The target is a two-component system response regulator from Candidatus Omnitrophica bacterium CG11_big_fil_rev_8_21_14_0_20_42_13.

Target sequence: MTDKKRILIVEDEKAMVDMLTIRLAKDGNYEIISAYDGQEGLQMAQKQNPDLIILDLMLPKLDGYKVCRMLKFSDIHKNIPIIIYSARTQEHDKKLAQECGADAYIPKTLGQSVLVDKIKKILSS

Starting nanobody, numbered sequentially along the chain: QVQLQESGGGLVQPGGSLRLSCAASGLTYTIKAMGWFRQAPGKEREFVAMIRSRGGSTDYADSVKGRFTISRDNGKNTVYLQMDSLKPEDTAVYYCAAQVWLNGLATSPEDWDSWGQGTQVTVSS

The two are predicted to dock like this:
Amino acid sequence: MTDKKRILIVEDEKAMVDMLTIRLAKDGNYEIISAYDGQEGLQMAQKQNPDLIILDLMLPKLDGYKVCRMLKFSDIHKNIPIIIYSARTQEHDKKLAQECGADAYIPKTLGQSVLVDKIKKILSS
Amino acid sequence: QVQLQESGGGLVQPGGSLRLSCAASGLTYTIKAMGWFRQAPGKEREFVAMIRSRGGSTDYADSVKGRFTISRDNGKNTVYLQMDSLKPEDTAVYYCAAQVWLNGLATSPEDWDSWGQGTQVTVSS
Repeated sequence: MTDKKRILIVEDEKAMVDMLTIRLAKDGNYEIISAYDGQEGLQMAQKQNPDLIILDLMLPKLDGYKVCRMLKFSDIHKNIPIIIYSARTQEHDKKLAQECGADAYIPKTLGQSVLVDKIKKILSS
Repeated sequence: QVQLQESGGGLVQPGGSLRLSCAASGLTYTIKAMGWFRQAPGKEREFVAMIRSRGGSTDYADSVKGRFTISRDNGKNTVYLQMDSLKPEDTAVYYCAAQVWLNGLATSPEDWDSWGQGTQVTVSS
């Protein structure tokens, strides 16, 4: 296996992608790839086979719930860990994230340290 | 919505063995780990063992290491707890639990999302 883990960020706000990329570069030896809408995110996940996906729910073209569900119901891609990282914080949003098969659900309001710790746990196990 | 059903409890003499089973139903594709907790009269629910869906890695409480083995049926949503060399201190209600979010080692009941109704194990001379 390679010693550098590939993380796909699917997020439509470039500033958020840039901040996450900088933060992850500080905390680990990661290859960061990025998609800025749901269609691009789904295509990159399928073609680039990342080790983990950080997925926003509110995405143009194909929403994050649909991206998550399509990957998790694919025999080929269902084992790619998906962390939902979302500004939506209501209980029904968490329930939908569970039902689409997401592996973690982290509100953006909890900050990037919580996300980074979760990534480390998932990739080291 | 994941439902859990335990079976296999009973009365056994010290040094004896029992095998507990836990069958999951419902949205079983959301299960990231299954495990066992136990609760003796007057005590808090304590972690016994867990097995992760991906990779099949296991963890055990120190008090049961070497005596208990958690395993799963390949391709089915059933986990087992083989309990050997049973002691009176193992007397408790044993609960099956499931996680629907990836967590690391999760020994607190609050880290688990679904629970069975419990099965009694009694070890007495």

All structures here are computer models, and every effect on binding is predicted from them rather than measured.

## Step 1: V100I + W101Y

V100I + W101Y, both in the nanobody's CDR3, is predicted to bind far more weakly than the starting baseline. V100 rests against target Q98, while W101 spreads across target K94, A97, Q98 and A102 through Y105. The variant has no reliable pose, perhaps because tyrosine's smaller ring cannot cover that surface.

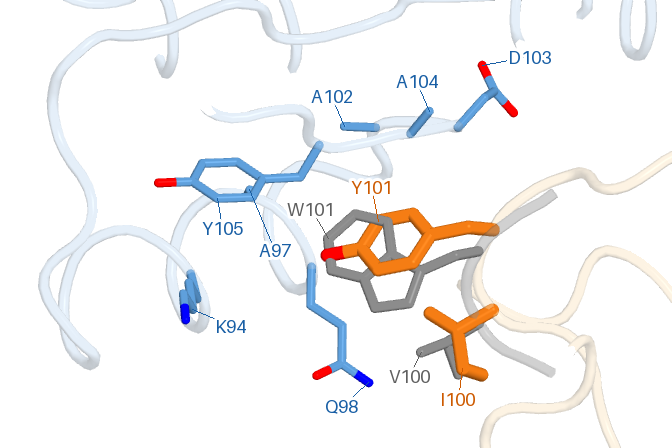
V100I + W101Y near target K94, Q98 and Y105, with old side chains gray, new ones orange and target residues blue. Only one of the repeated predictions is pictured each time, with dashes for its possible hydrogen bonds; the discussion ignores those that don't recur across predictions.

## Step 2: V100L + W101A

V100L + W101A comes out far behind in the prediction. Leucine keeps position 100 hydrophobic, but alanine removes the entire indole ring at 101. Losing that broad packing surface probably explains why no convincing complex forms.

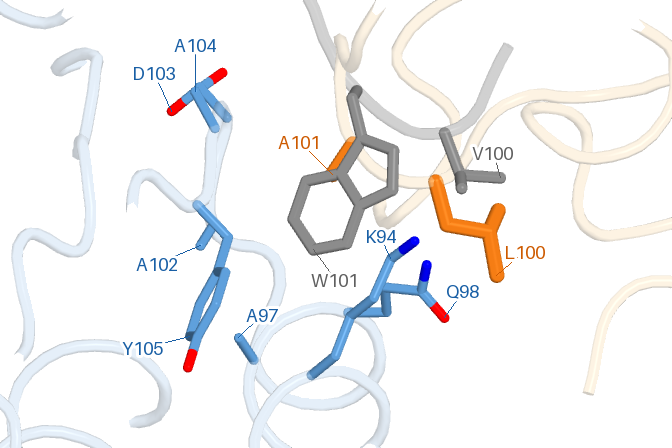
V100L + W101A beside target K94, Q98 and Y105.

## Step 3: K32N + L102V

K32N + L102V is expected to reduce affinity sharply, and its placement is uncertain. In the baseline, CDR1's K32 forms a salt bridge with target D103 and a hydrogen bond to the target's G101 backbone. Binder L102 lies against target D103 and I122. Asparagine lacks the charge and valine has less reach, so either could be responsible.

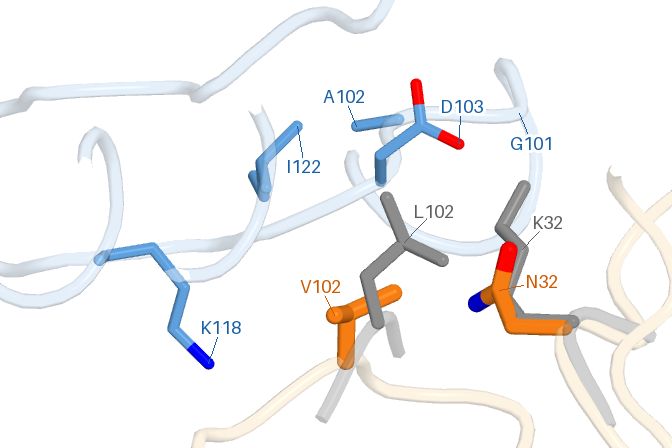
K32N + L102V, overlaid on the baseline pose, near target G101, D103 and I122.

## Step 4: V100L + L102M

V100L + L102M is predicted to bind more tightly. L100 still touches target Q98. M102 keeps the packing against target D103 and I122 and the backbone hydrogen bonds to target D103 and K118, while binder W101 loses contact with target A97.

These contacts do not explain the gain, though a larger leucine and a flexible methionine may fit more snugly. Both mutations enter the baseline.

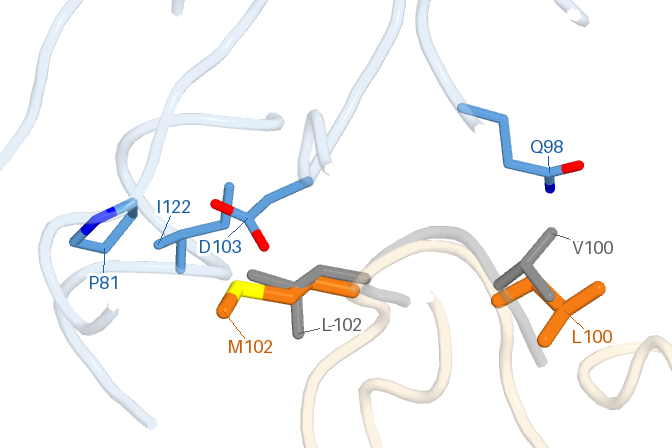
V100L + L102M with target P81, Q98, D103 and I122.

## Step 5: T30S + W101Q

T30S + W101Q is predicted to destabilize the complex severely, leaving no dependable pose. Serine drops a methyl group from a CDR1 residue that leans on target Q98. Glutamine replaces the broad aromatic face at 101 with a narrow polar chain, probably the greater loss.

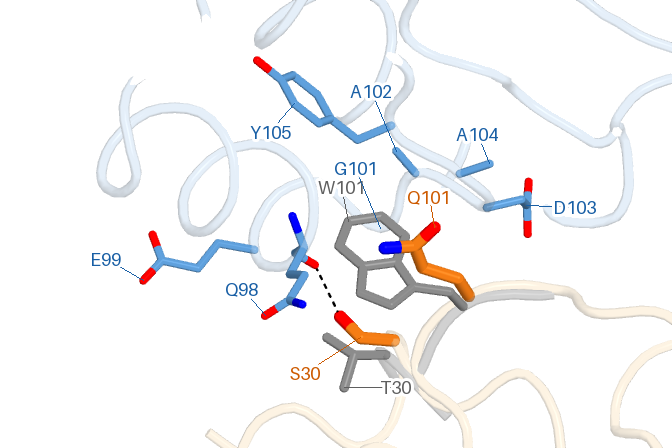
T30S + W101Q near target Q98, D103 and Y105.

## Step 6: K32T + N103S

With K32T + N103S, the design falls far behind in the prediction and cannot be placed confidently. Baseline K32 pairs with target D103 and hydrogen-bonds to the backbone of target G101 and A102, while binder N103 hydrogen-bonds to target K118. Both replacements may be too short, and threonine cannot form a salt bridge.

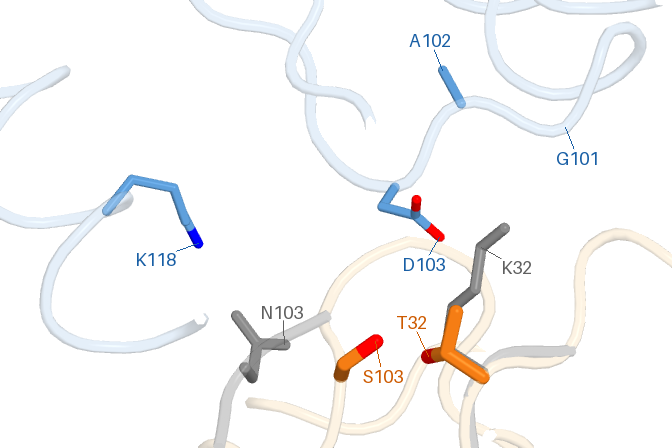
K32T + N103S, overlaid on the baseline pose, near target G101, D103 and K118.

## Step 7: Y29F + K32R

Y29F + K32R is expected to reduce affinity greatly, with no trustworthy pose. CDR1's Y29 packs against target F73 and E99 and hydrogen-bonds to the latter's backbone; phenylalanine lacks its hydroxyl. Arginine preserves the charge at 32, but its wide tip may not fit where lysine's does.

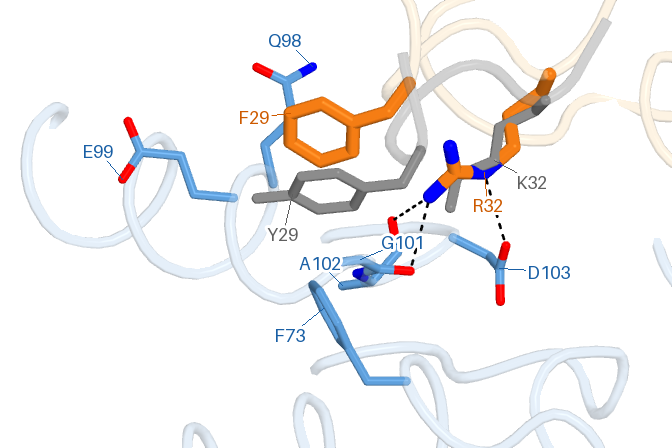
Y29F + K32R beside target F73, E99 and D103.

## Step 8: L100D + W101E

For L100D + W101E, predicted binding is much weaker and the model settles on no clear pose. Two hydrophobic residues that cover the area around target Q98 become acids. Burying them is likely costly, especially near the negatively charged target D103.

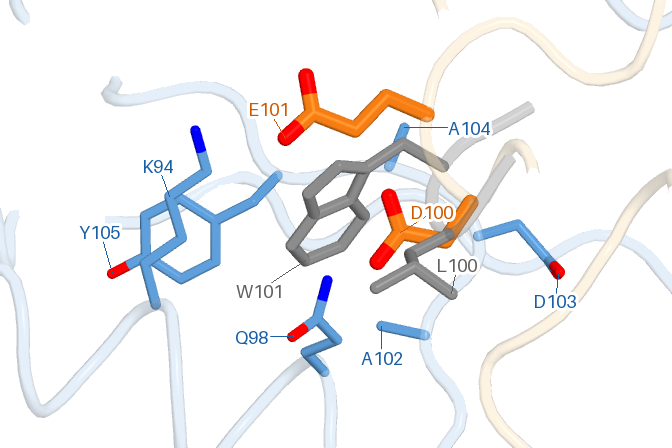
L100D + W101E, overlaid on the baseline pose, near target K94, Q98 and D103.

## Step 9: R54W + W101K

R54W + W101K is predicted to destabilize the complex greatly. CDR2's R54 lies against target N79 and P81 and hydrogen-bonds to the N79 backbone. With no credible pose, the effect of a bulky ring there is unclear. Replacing W101 with a slender, charged lysine may be enough to explain the drop.

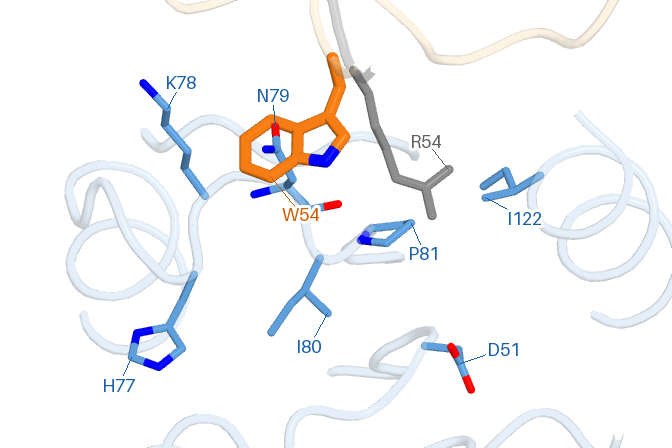
R54W, overlaid on the baseline pose, near target D51, N79 and P81.

## Step 10: K32R + M102L

K32R + M102L lands far behind in the prediction, without a reliable pose. Leucine at 102 made the same contacts as methionine in the starting design, so suspicion falls on arginine. Positive charge alone seems insufficient beside target D103.

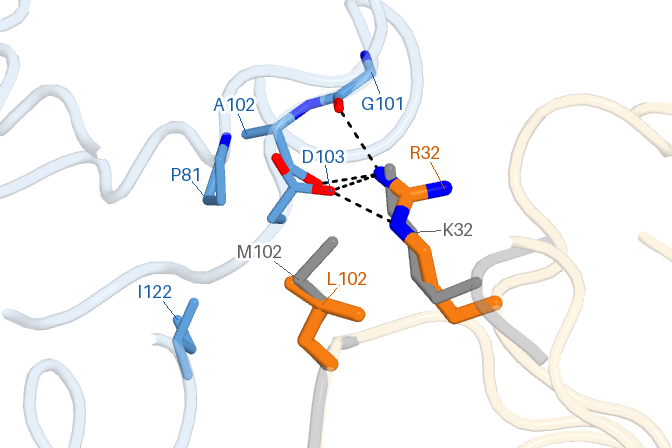
K32R + M102L near target G101, D103 and I122.

## Step 11: K32R + L100V

K32R + L100V is predicted to bind far more weakly, and its pose is unresolved. Valine merely restores the starting residue next to target Q98. Arginine has now fared badly with three different partners, suggesting that the target's G101 and A102 backbone suits lysine's compact tip.

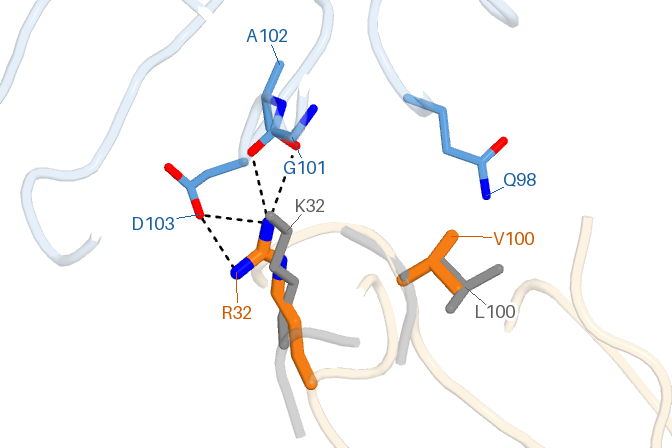
K32R + L100V with target Q98, G101, A102 and D103.

## Step 12: T30P + L100F

T30P + L100F is expected to reduce affinity. Both original residues touch target Q98, but P30 makes no lasting contact and F100 only grazes it. Binder Y29 now meets target Q98, losing its packing on target F73 and its hydrogen bond to target E99. Proline's rigidity or phenylalanine's bulk may displace CDR1.

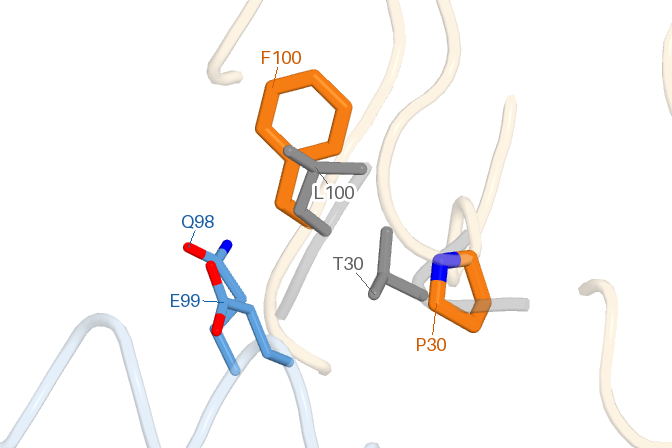
T30P + L100F beside target Q98 and E99.

## Step 13: Y29I + K32N

Y29I + K32N trails far behind in the prediction and yields no convincing pose. Isoleucine removes the ring that meets target F73, and asparagine removes the charge that pairs with target D103. CDR1 plausibly loses its hold at both places.

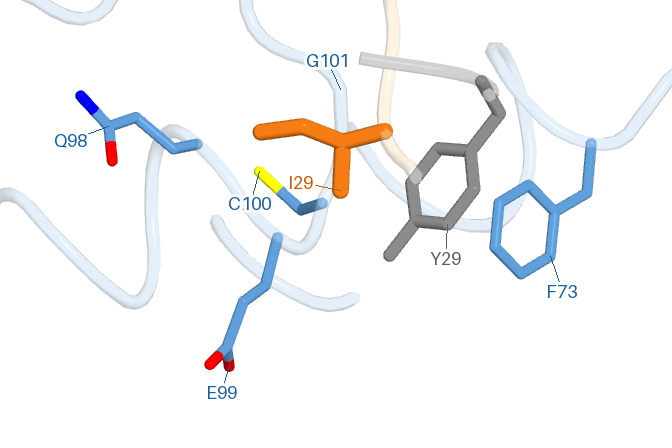
Y29I near target F73, Q98 and E99.

## Step 14: Y29I + K32I

Predicted binding is also much weaker for Y29I + K32I, whose placement is uncertain. Isoleucine side chains can reproduce neither the hydrogen bonds to the backbone of target E99, G101 and A102 nor the salt bridge to target D103. Hydrophobic packing appears to be a poor substitute here.

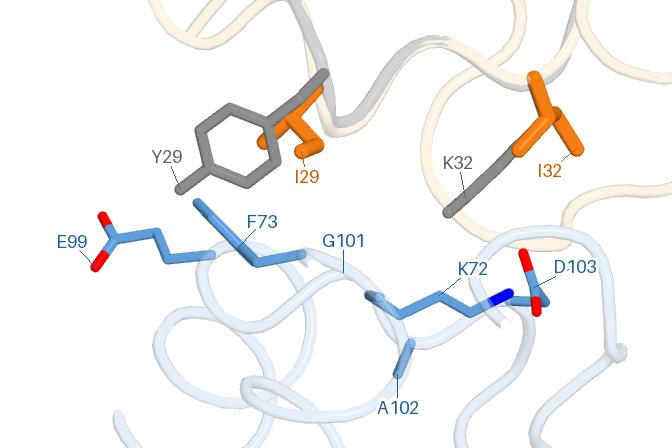
Y29I + K32I, overlaid on the baseline pose, near target F73, E99 and D103.

## Step 15: T30I + N103E

T30I + N103E is expected to enhance affinity. I30 keeps the contact with target Q98 and offers more nonpolar surface. Binder E103 turns a hydrogen bond with target K118 into a salt bridge, matching the lysine's positive charge. Either may contribute, and both join the baseline.

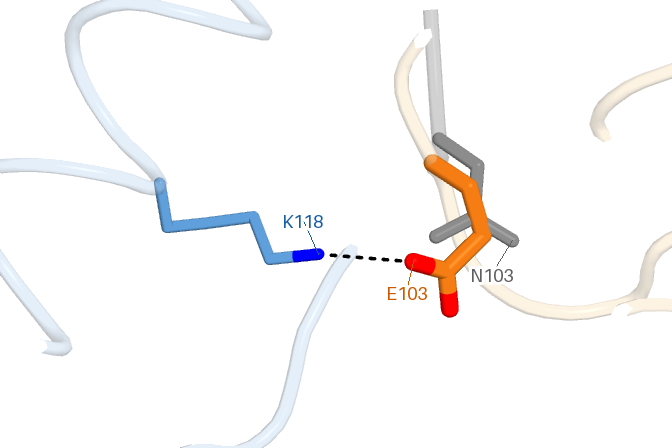
N103E next to target K118.

## Step 16: G104N + L105S

G104N + L105S, further along CDR3, is predicted to stabilize the complex. Glycine hardly reaches target K121, whereas N104 packs against it, hydrogen-bonds to it through the binder's backbone, and also hydrogen-bonds to target K118. Position 105 has no persistent contact before or after.

Binder E103 loses its salt bridge to target K118, so the new interactions may outweigh it, although serine could help indirectly. The pair is carried forward.

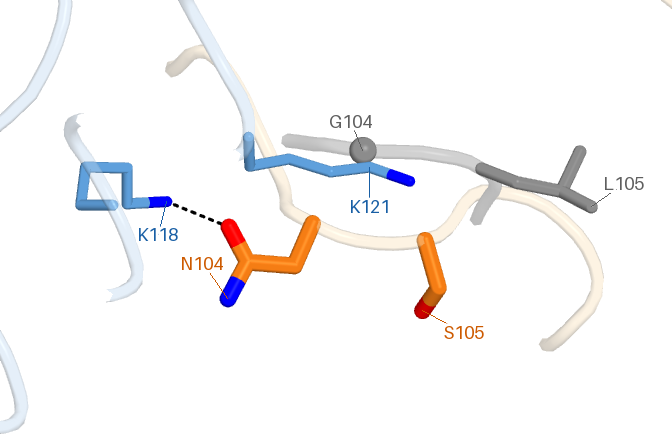
G104N + L105S with target K118 and K121.

## Step 17: Y29T + I30T

Y29T + I30T is predicted to bind much more weakly. T30, the starting residue, packs against target Q98 and E99, but T29 retains none of tyrosine's contacts with target F73 and E99. That loss is the likelier cause, since threonine has neither the ring nor the reach.

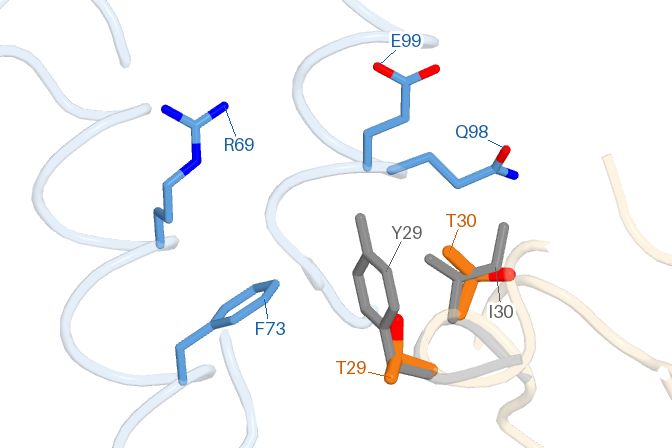
Y29T + I30T near target F73, Q98 and E99.

## Step 18: R54L + W112Y

R54L + W112Y comes out about level in the prediction. L54 gives up the hydrogen bond to the target's N79 backbone but packs against target N79 and P81, and binder W101 regains target A97. CDR3 position 112 has no stable contact with either residue. Packing may offset the lost bond, and the baseline stays unchanged.

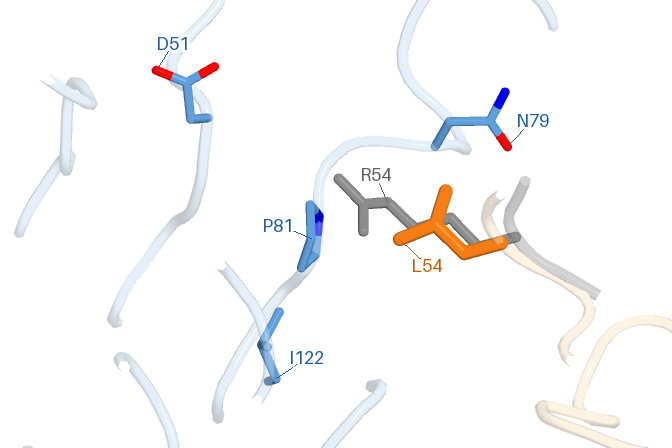
R54L among target D51, N79, P81 and I122.

## What the predictions favor

The best design is the baseline from step 16, carrying T30I + V100L + L102M + N103E + G104N + L105S. It comes out far ahead of the start in the prediction, with moderate confidence in its modelled interface.

Final sequence: QVQLQESGGGLVQPGGSLRLSCAASGLTYIIKAMGWFRQAPGKEREFVAMIRSRGGSTDYADSVKGRFTISRDNGKNTVYLQMDSLKPEDTAVYYCAAQLWMENSATSPEDWDSWGQGTQVTVSS

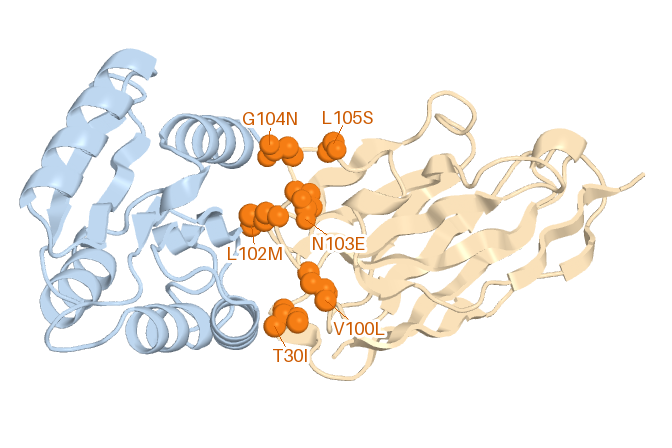
The final complex, with the target pale blue, the nanobody pale orange and side chains that differ from the start as orange spheres.

Because mutations came in pairs, individual preferences are inferences. The predictions favor three anchors on the binder: a broad tryptophan at 101 over target K94, Q98 and A102 through Y105; a lysine at 32 for target D103 and the adjacent backbone; and a tyrosine at 29 against target F73 and E99.

Around them, the models favor medium-sized hydrophobic residues: isoleucine at 30 and leucine at 100 near target Q98, and methionine at 102 against target I122, with its backbone hydrogen bonds intact. Target K118 and K121 suit polar partners, notably asparagine at binder 104. Binder position 54, by target P81, appears to accept arginine or leucine.

Avoid shrinking or charging binder position 101, replacing K32 even with arginine, removing the tyrosine at 29, or combining proline at 30 with phenylalanine at 100.